# Shaping a minibinder for a bacterial methyltransferase domain

The target, a bacterial protein containing a ribosomal RNA adenine methylase transferase N-terminal domain: MNRYETWFCGTRLWRWMTRRQVLPWVLKGSELGEHVLELGAGPGAATEELAHLAARVTSLEYDHAFAAKLGARVNGSNATAIQGDAATLPFADGTFSSAIAILMLHHLRSHELQDRAFAETWRVLRPGGVFLAFDIRDGWLHRVGHIRSTFVPVAPAGVFARLTNAGFSKVTVDIQRGGFRIRALRAREA

The starting 64-residue minibinder: MRLIIYVLFAKKYGNLYQFKVRKVYNDEDKPRSPSDFIIFADNFESAIKQLKTFGFVKVEKEKK

Co-folded model of the target and the binder:
């Protein structure tokens, strides 16, 4: 196995872990409802799994090339790809039953942009909707898939306050094996 | 209060079209900058169908 294949396997391993291990853990114990927003779809590995679980999936991706390839791949299915910015979501208030962000938050260049994405996610969720996320702890990234040098890690210790400030309730953060998952609700209205 | 979506133009991309869309708030009490995004669809009718799933009640084609 040459050096390029080793590096490429690390990239493939990262995507495989996202799809096969991370996604099931993030979804455990949660109902997605009928219309799921996927934030940061990348090449769309999680998109296909989500499409089996919900009546409709809308997958937002900032990178035009990834979004276009995903759009072509899911055309005619219950999934829709869109190129856009998670900090300024192009959806009406209360559009989605759930929102999920797998390994995308640390790609937002600043904590301010991350907080804008939290607030926008809250806005587009229906009352009673759930926000689910997974991200890596800093040290865990070096062990599992240190492939990219540019990202802004999300510290799990601060997540509770940041999501509460964005309007979410019943915020939980579960830490396991160098990663963490987030679960937060947009409260039902009286 | 209404959220208005304008389809600015369409550009062919392989077997699909990419539609550049502008979101504009039609609400004098909530002035916000327009935002642009791109969707991918076979034709204009399919693009409108996708946009309606995003919670918008009216979609207009920008003239010219």
């Amino acid at each position: 196995m040459n050096r390029y294949e080793t590096w490429f396997c690390g990239t493939r391993l990262w995507r495989w872990m996202t799809r096969r291990q991370v996604l099931p853990w993030v979804l455990k114990g949660s109902e997605l409802g009928e219309h799921v927003l996927e934030l940061g779809a990348g090449p769309g590995a999680a998109t296909e799994e989500l499409a089996h679980l919900a009546a409709r999936v809308t997958s937002l991706e900032y990178d035009h090339a990834f979004a276009a390839k995903l759009g072509a791949r899911v055309n005619g299915s219950n999934a829709t790809a869109i190129q856009g910015d998670a900090a300024t979501l192009p959806f009406a208030d209360g559009t989605f039953s759930s929102a999920i962000a797998i390994l995308m938050l640390h790609h937002l260049r600043s904590h301010e942009l991350q907080d804008r994405a939290f607030a926008e996610t809250w806005r587009v969720l229906r009352p009673g909707g759930v926000f689910l996320a997974f991200d890596i702890r800093d040290g865990w990234l070096h062990r599992v898939g240190h492939i990219r040098s540019t990202f802004v890690p999300v510290a799990p210790a601060g997540v509770f306050a940041r999501l509460t400030n964005a309007g979410f309730s019943k915020v939980t953060v579960d830490i396991q094996r160098g990663g963490f998952r987030i679960r937060a609700l947009r409260a039902r209205e009286a | 209060m209404r959220l208005i979506i304008y389809v600015l133009f369409a550009k062919k991309y392989g077997n699909l079209y990419q539609f550049k869309v502008r979101k504009v708030y039609n609400d004098e009490d909530k002035p916000r900058s327009p935002s642009d995004f791109i969707i991918f669809a076979d034709n204009f009718e399919s693009a409108i169908k996708q946009l309606k799933t995003f919670g918008f009640v009216k979609v207009e084609k920008e003239k010219k």

The site spans a target helix (His64 to Ala72), a strand (Thr80 to Gln83) with nearby Thr58, and a loop (Thr88 to Phe96) beside Glu120 and Arg123. The binder's third strand pairs with the target strand. All structures and binding outcomes here are computed, not measured. Each mutant is built on, and compared with, the best design so far, called the working design.

## The target helix and adjoining strand

What does L16K+Q18T+Q50Y do to the starting design? It ranks far lower. Originally, binder Leu16 rests on target Ala72 and Asn75, binder Gln18 hydrogen-bonds to target His64, and binder Gln50 touches target Thr80. The mutant has no dependable placement, so the cause is unresolved.

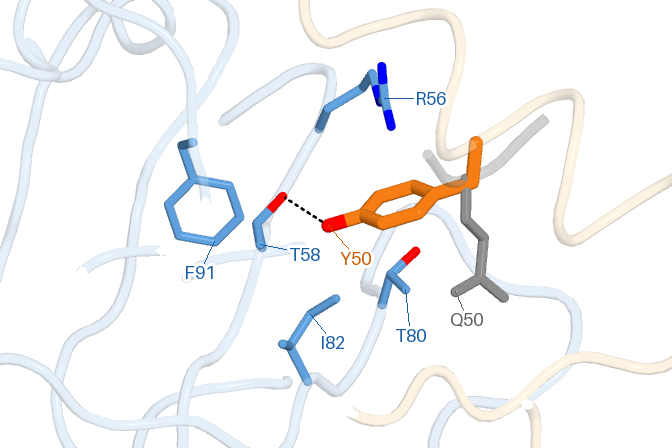
Q50Y near target Thr58, Thr80 and Ile82, with the old side chain gray, the new one orange and target residues blue. These views use one predicted model apiece and draw its polar contacts as dashes; the text follows the consensus of the predictions, so the two can differ.

How does L3H+F40Y compare? It is predicted to boost binding and becomes the working design. Binder Tyr40 keeps phenylalanine's contacts with target Ala67, Ala68 and Ala81 and adds Gly71; such small residues plausibly leave room for a flat ring. Binder position 3 loses steady contact with target Ala92, and the hydrogen bond to target His64 goes. Tyrosine is the likelier contributor, though neither change is tested alone.

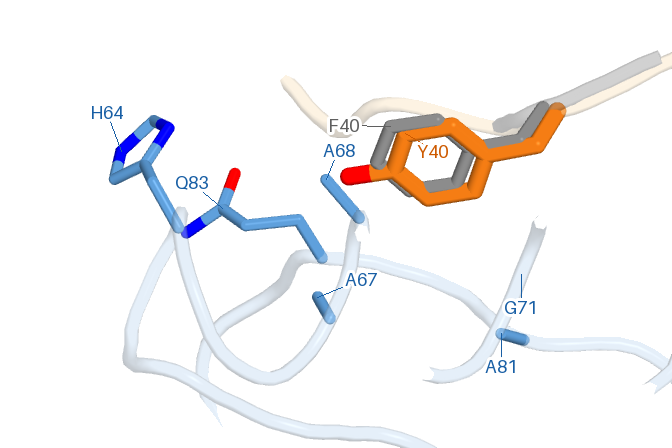
F40Y beside target Ala67, Ala68, Gly71 and Ala81.

What happens with Y25Q+F37Y+I38Q? Predicted binding is reduced. Binder Tyr37 covers target Ile82 and Pro90 as phenylalanine does, while binder Gln38 keeps the backbone pairing with target Gln83 and adds a hydrogen bond to His64. Binder position 25 loses only a faint touch on target Arg123. These contacts do not explain the decline.

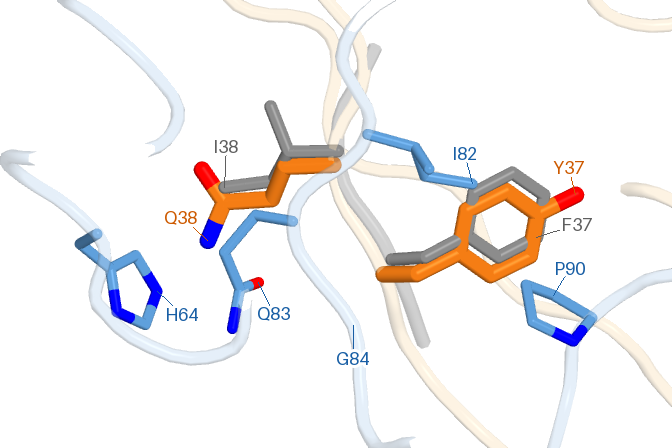
F37Y+I38Q near target His64, Ile82, Gln83 and Pro90.

## The binder's third strand and its neighbors

Where does F37Q+D42H+F54Y rank? Far lower, with no reliable pose. In the working design, binder Phe37 and Phe54 both pack against target Ile82, and binder Asp42 hydrogen-bonds to target Asn75. Polar glutamine may cover Ile82 poorly, but the three effects cannot be separated.

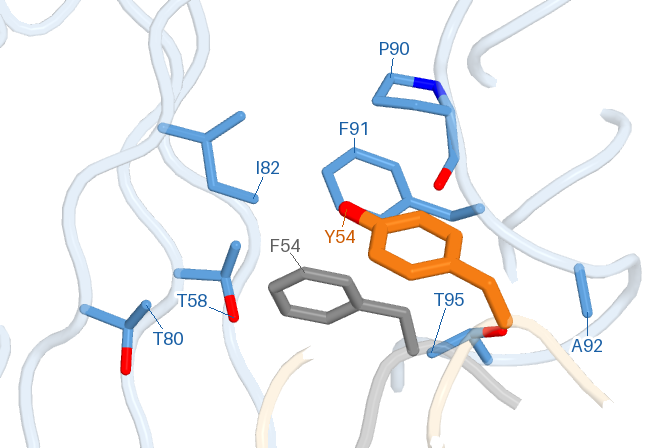
F54Y, laid onto the earlier design's pose, near target Thr58, Ile82 and Phe91.

What is the effect of Y13F+I38V? Predicted binding is essentially unchanged, so the working design stays. Binder Phe13 still meets target Ala68, and binder Val38 still pairs with target Gln83. Backbone hydrogen bonds need no particular side chain, and valine, like isoleucine, suits a strand.

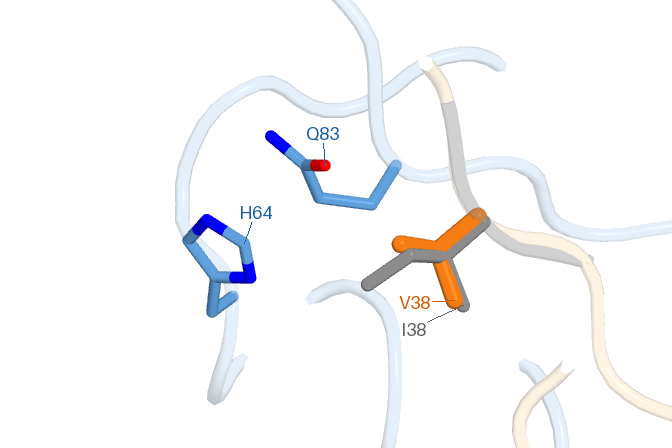
I38V beside target His64 and Gln83.

How does Y13E+L16Y+I39V fare? The calculation disfavors it. Binder Tyr16 trades target Ala72 for Gly71, hydrogen-bonding to its backbone, and binder Val39 settles more firmly on target Ile82. However, binder Glu13 gives up the ring's contact with target Ala68, and binder Phe56 leaves target Ala92. The lost nonpolar packing may outweigh the additions.

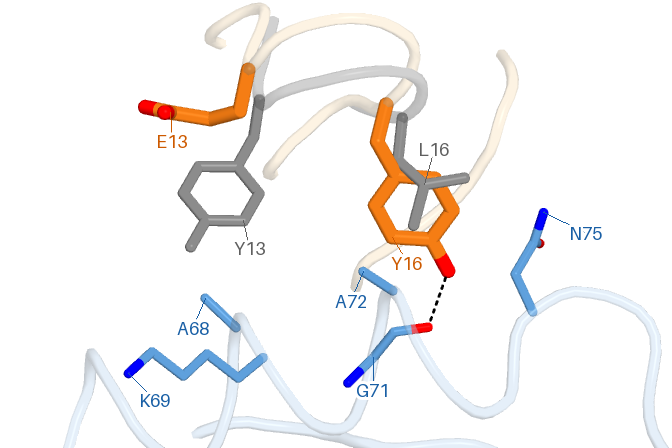
L16Y+Y13E along target Ala68, Gly71, Ala72 and Asn75.

And F37E+I38H+Y40F? This is a large predicted loss, and the binder finds no convincing position. Binder Phe40 merely restores the starting residue, so suspicion falls more on the other changes, especially a charge where binder Phe37 covers nonpolar target Ile82 and Pro90.

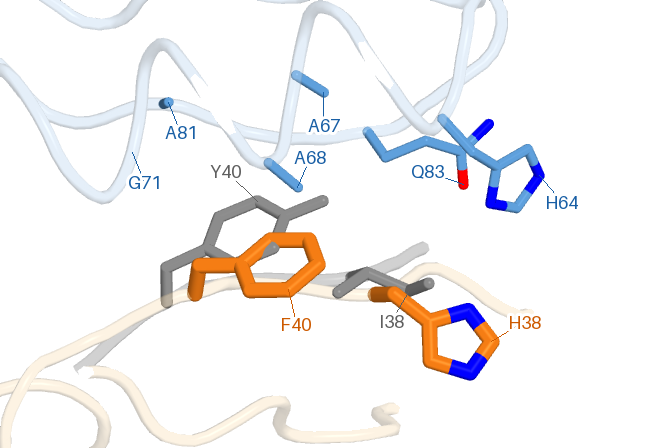
Y40F+I38H, laid onto the earlier design's pose, near target His64, Ala68 and Gln83.

## Around target Thr58 and Thr80

What comes of L16V+A41K+F54Y? It ranks higher, and all three changes carry forward. Binder Val16 adds target Gly71 to leucine's contacts. Binder Lys41 packs against and hydrogen-bonds to target Thr80, where alanine has no steady contact.

On the binder's helix, Tyr54 keeps target Thr58, Ile82 and Phe91, adds His35 and Phe96, and hydrogen-bonds to Thr58. A ring with a hydroxyl seems suited to this partly polar patch, although binder Phe56 loses its packing on the target loop. The credit is shared, but F54Y alone evidently does not account for the collapse of F37Q+D42H+F54Y.

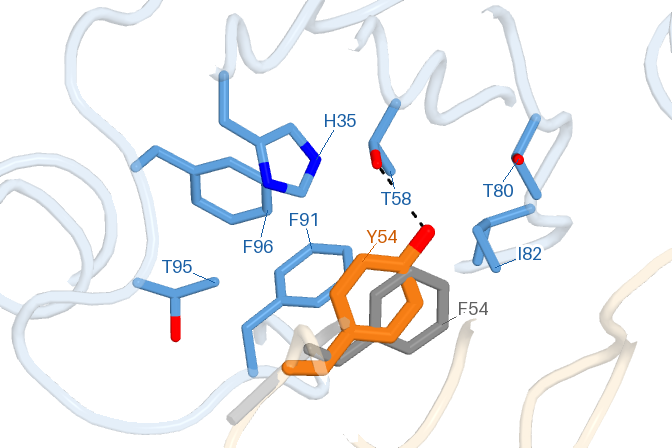
F54Y among target His35, Thr58, Ile82, Phe91 and Phe96.

How does the calculation treat H3Y+T53I? It ranks about the same and is not kept. Binder Ile53 turns threonine's glancing contact with target Arg56 into packing, while binder Tyr3 loses histidine's faint touch on target Ala92. Binder Gln50 also loses a hydrogen bond to target Thr80, so small effects may cancel.

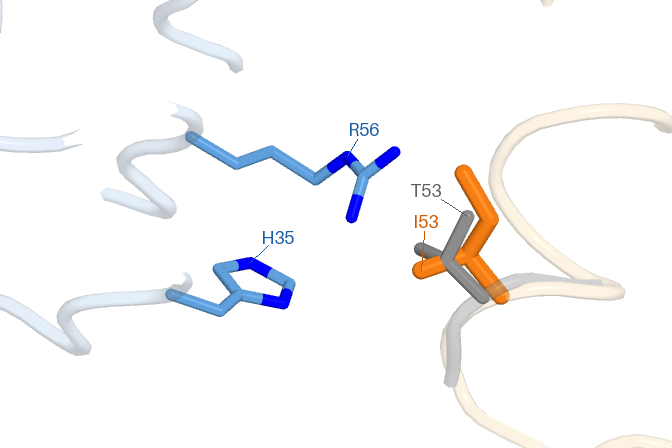
T53I beside target His35 and Arg56.

What follows from Y40W+K41N+D42T? Predicted binding is sharply reduced, with no trustworthy pose. These three consecutive binder residues otherwise engage target Ala81 and the helix, Thr80, and Asn75, respectively. Tryptophan may be too bulky or asparagine too short, but neither idea is tested separately.

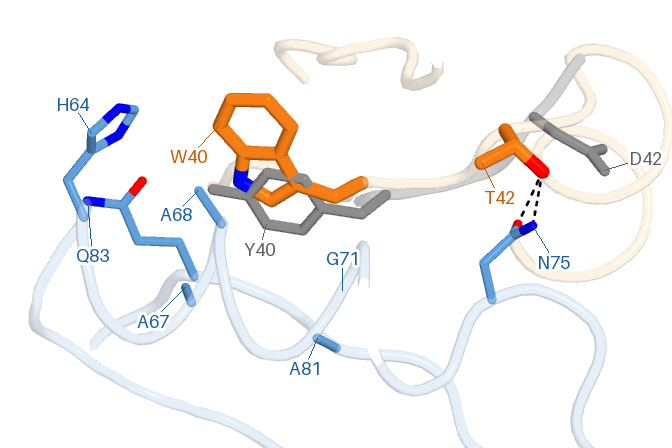
Y40W+D42T near target Ala68, Gly71, Asn75 and Ala81.

## The target loop and the strand beside it

Where does K23A+S35R+T53I land? It is a predicted gain and becomes the working design. Unlike serine, binder Arg35 reaches the target, packing on Thr88, hydrogen-bonding to the Leu89 backbone and forming a salt bridge with Glu120, albeit near Arg123.

Removing binder Lys23 sacrifices its loop contacts but takes one positive charge away from target Arg123, and binder Tyr25 now packs on target Pro90 and hydrogen-bonds to its backbone. Binder Ile53 again meets target Arg56. Since T53I brings no gain alongside H3Y, the other two changes probably matter more.

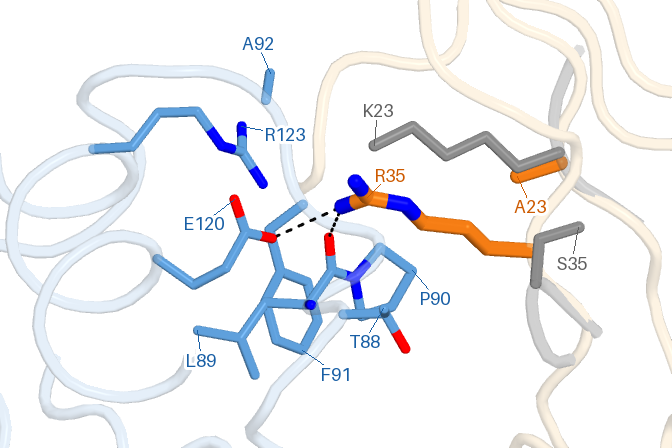
S35R+K23A near target Thr88, Leu89, Pro90, Glu120 and Arg123.

What does K30I+F37A+K41I do? It is predicted to diminish binding. Binder Ile30 cannot keep lysine's salt bridge with target Asp93, binder Ala37 touches target Pro90 but no longer Ile82, and binder Ile41 loses target Thr80. Any of these losses could contribute.

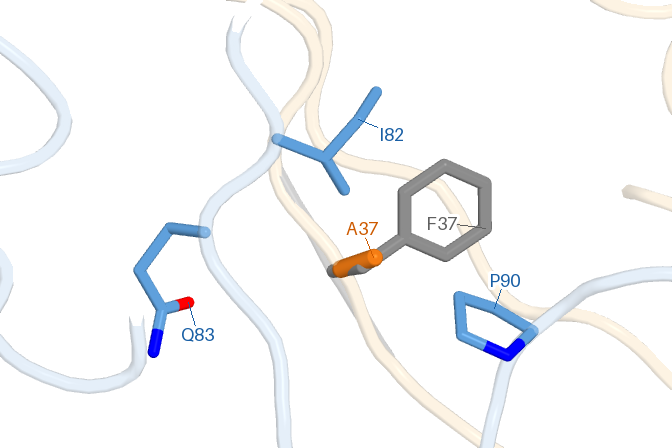
F37A beside target Ile82, Gln83 and Pro90.

How about Y13M+Q50W+F56W? It is strongly disfavored by the calculation. Binder Trp50 expands glutamine's contact with target Thr80 to Thr58 and Ile82, but binder Trp56 loses a faint touch on target Pro90. Binder Met13 only grazes target Ala68, and binder Asn15 and Val16 lose contacts with the same helix. Perhaps the larger ring at position 50 shifts the binder, or the helix needs the ring at 13.

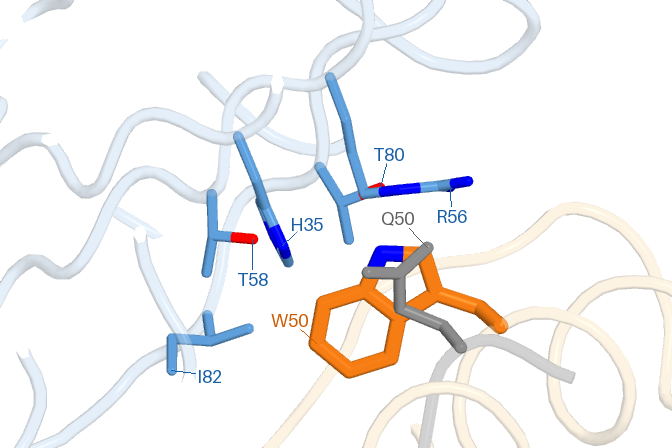
Q50W near target Arg56, Thr58, Thr80 and Ile82.

What is the result of N15R+R35E+I39F? The mutant ranks lower. Binder Glu35 only brushes the loop and would be expected to repel target Glu120, although binder Arg32 takes over the salt bridge. Binder Arg15 loses asparagine's hydrogen bond to the target Ala72 backbone, and binder Phe39 keeps target Ile82 but loses Thr80. The cost may be spread across all three.

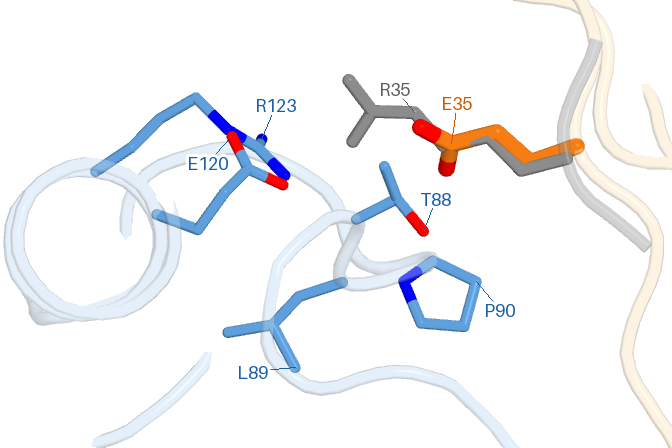
R35E near target Thr88, Leu89, Glu120 and Arg123.

## Binder positions 25, 40 and 54

How does Y25E+Y40E compare? It is a large predicted loss. Binder Glu25 lets go of target Pro90, while binder Glu40 only skims the alanine-rich surface and loses the backbone pairing with target Ala81. Binder Tyr13 also leaves the helix. Charged side chains appear to be poor substitutes for rings on these nonpolar patches.

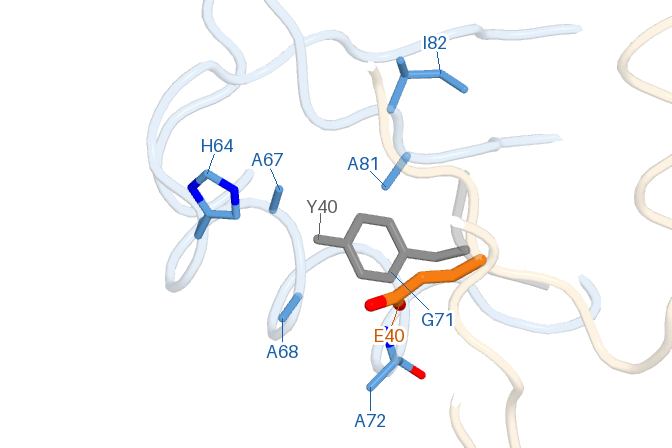
Y40E beside target Ala67, Ala68, Gly71 and Ala81.

What happens with Q18L+Y54K? It ranks far lower. Binder position 18 loses only a slight contact with target Ala68. Binder Lys54 still hydrogen-bonds to target Thr58 and touches Ile82 and Phe91, but loses His35, Phe96 and the backbone pairing with Ala92. The hydrogen bond apparently cannot make up for the ring, though Q18L may contribute.

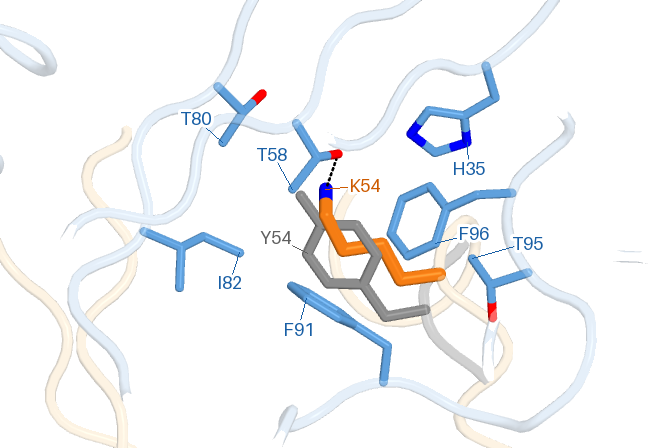
Y54K among target His35, Thr58, Ile82, Phe91 and Phe96.

## What the target wants

The best design carries L3H+L16V+K23A+S35R+F40Y+A41K+T53I+F54Y. It ranks far higher than the start, and its interface is confidently predicted.

Its sequence: MRHIIYVLFAKKYGNVYQFKVRAVYNDEDKPRSPRDFIIYKDNFESAIKQLKIYGFVKVEKEKK

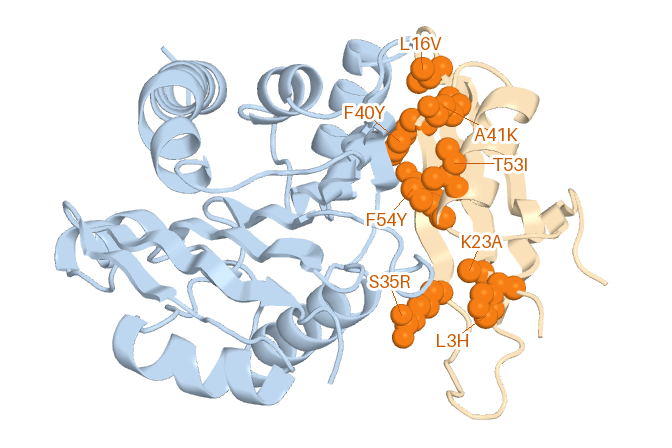
The final complex, with the target pale blue, the binder pale orange and side chains that differ from the start as orange spheres.

The predictions favor a binder strand paired with target Ala81 and Gln83 and surrounded by rings: binder Tyr40 against the helix's small residues, Phe37 over target Ile82 and Pro90, and Tyr54 between target Thr58 and Phe91. Binder Tyr25 covers target Pro90, position 13 accepts tyrosine or phenylalanine, and compact nonpolar side chains suit positions 16, 38 and 39.

At the rim, they favor binder Arg35 toward target Glu120, Lys30 toward Asp93, Lys41 toward Thr80, and Asn15 toward the Ala72 backbone. Mutants that swap the interface rings for charged or small residues, reverse the charge at binder position 35, or put tryptophan at 40 or 50 all rank lower. Because every mutant combines changes, these preferences remain inferences.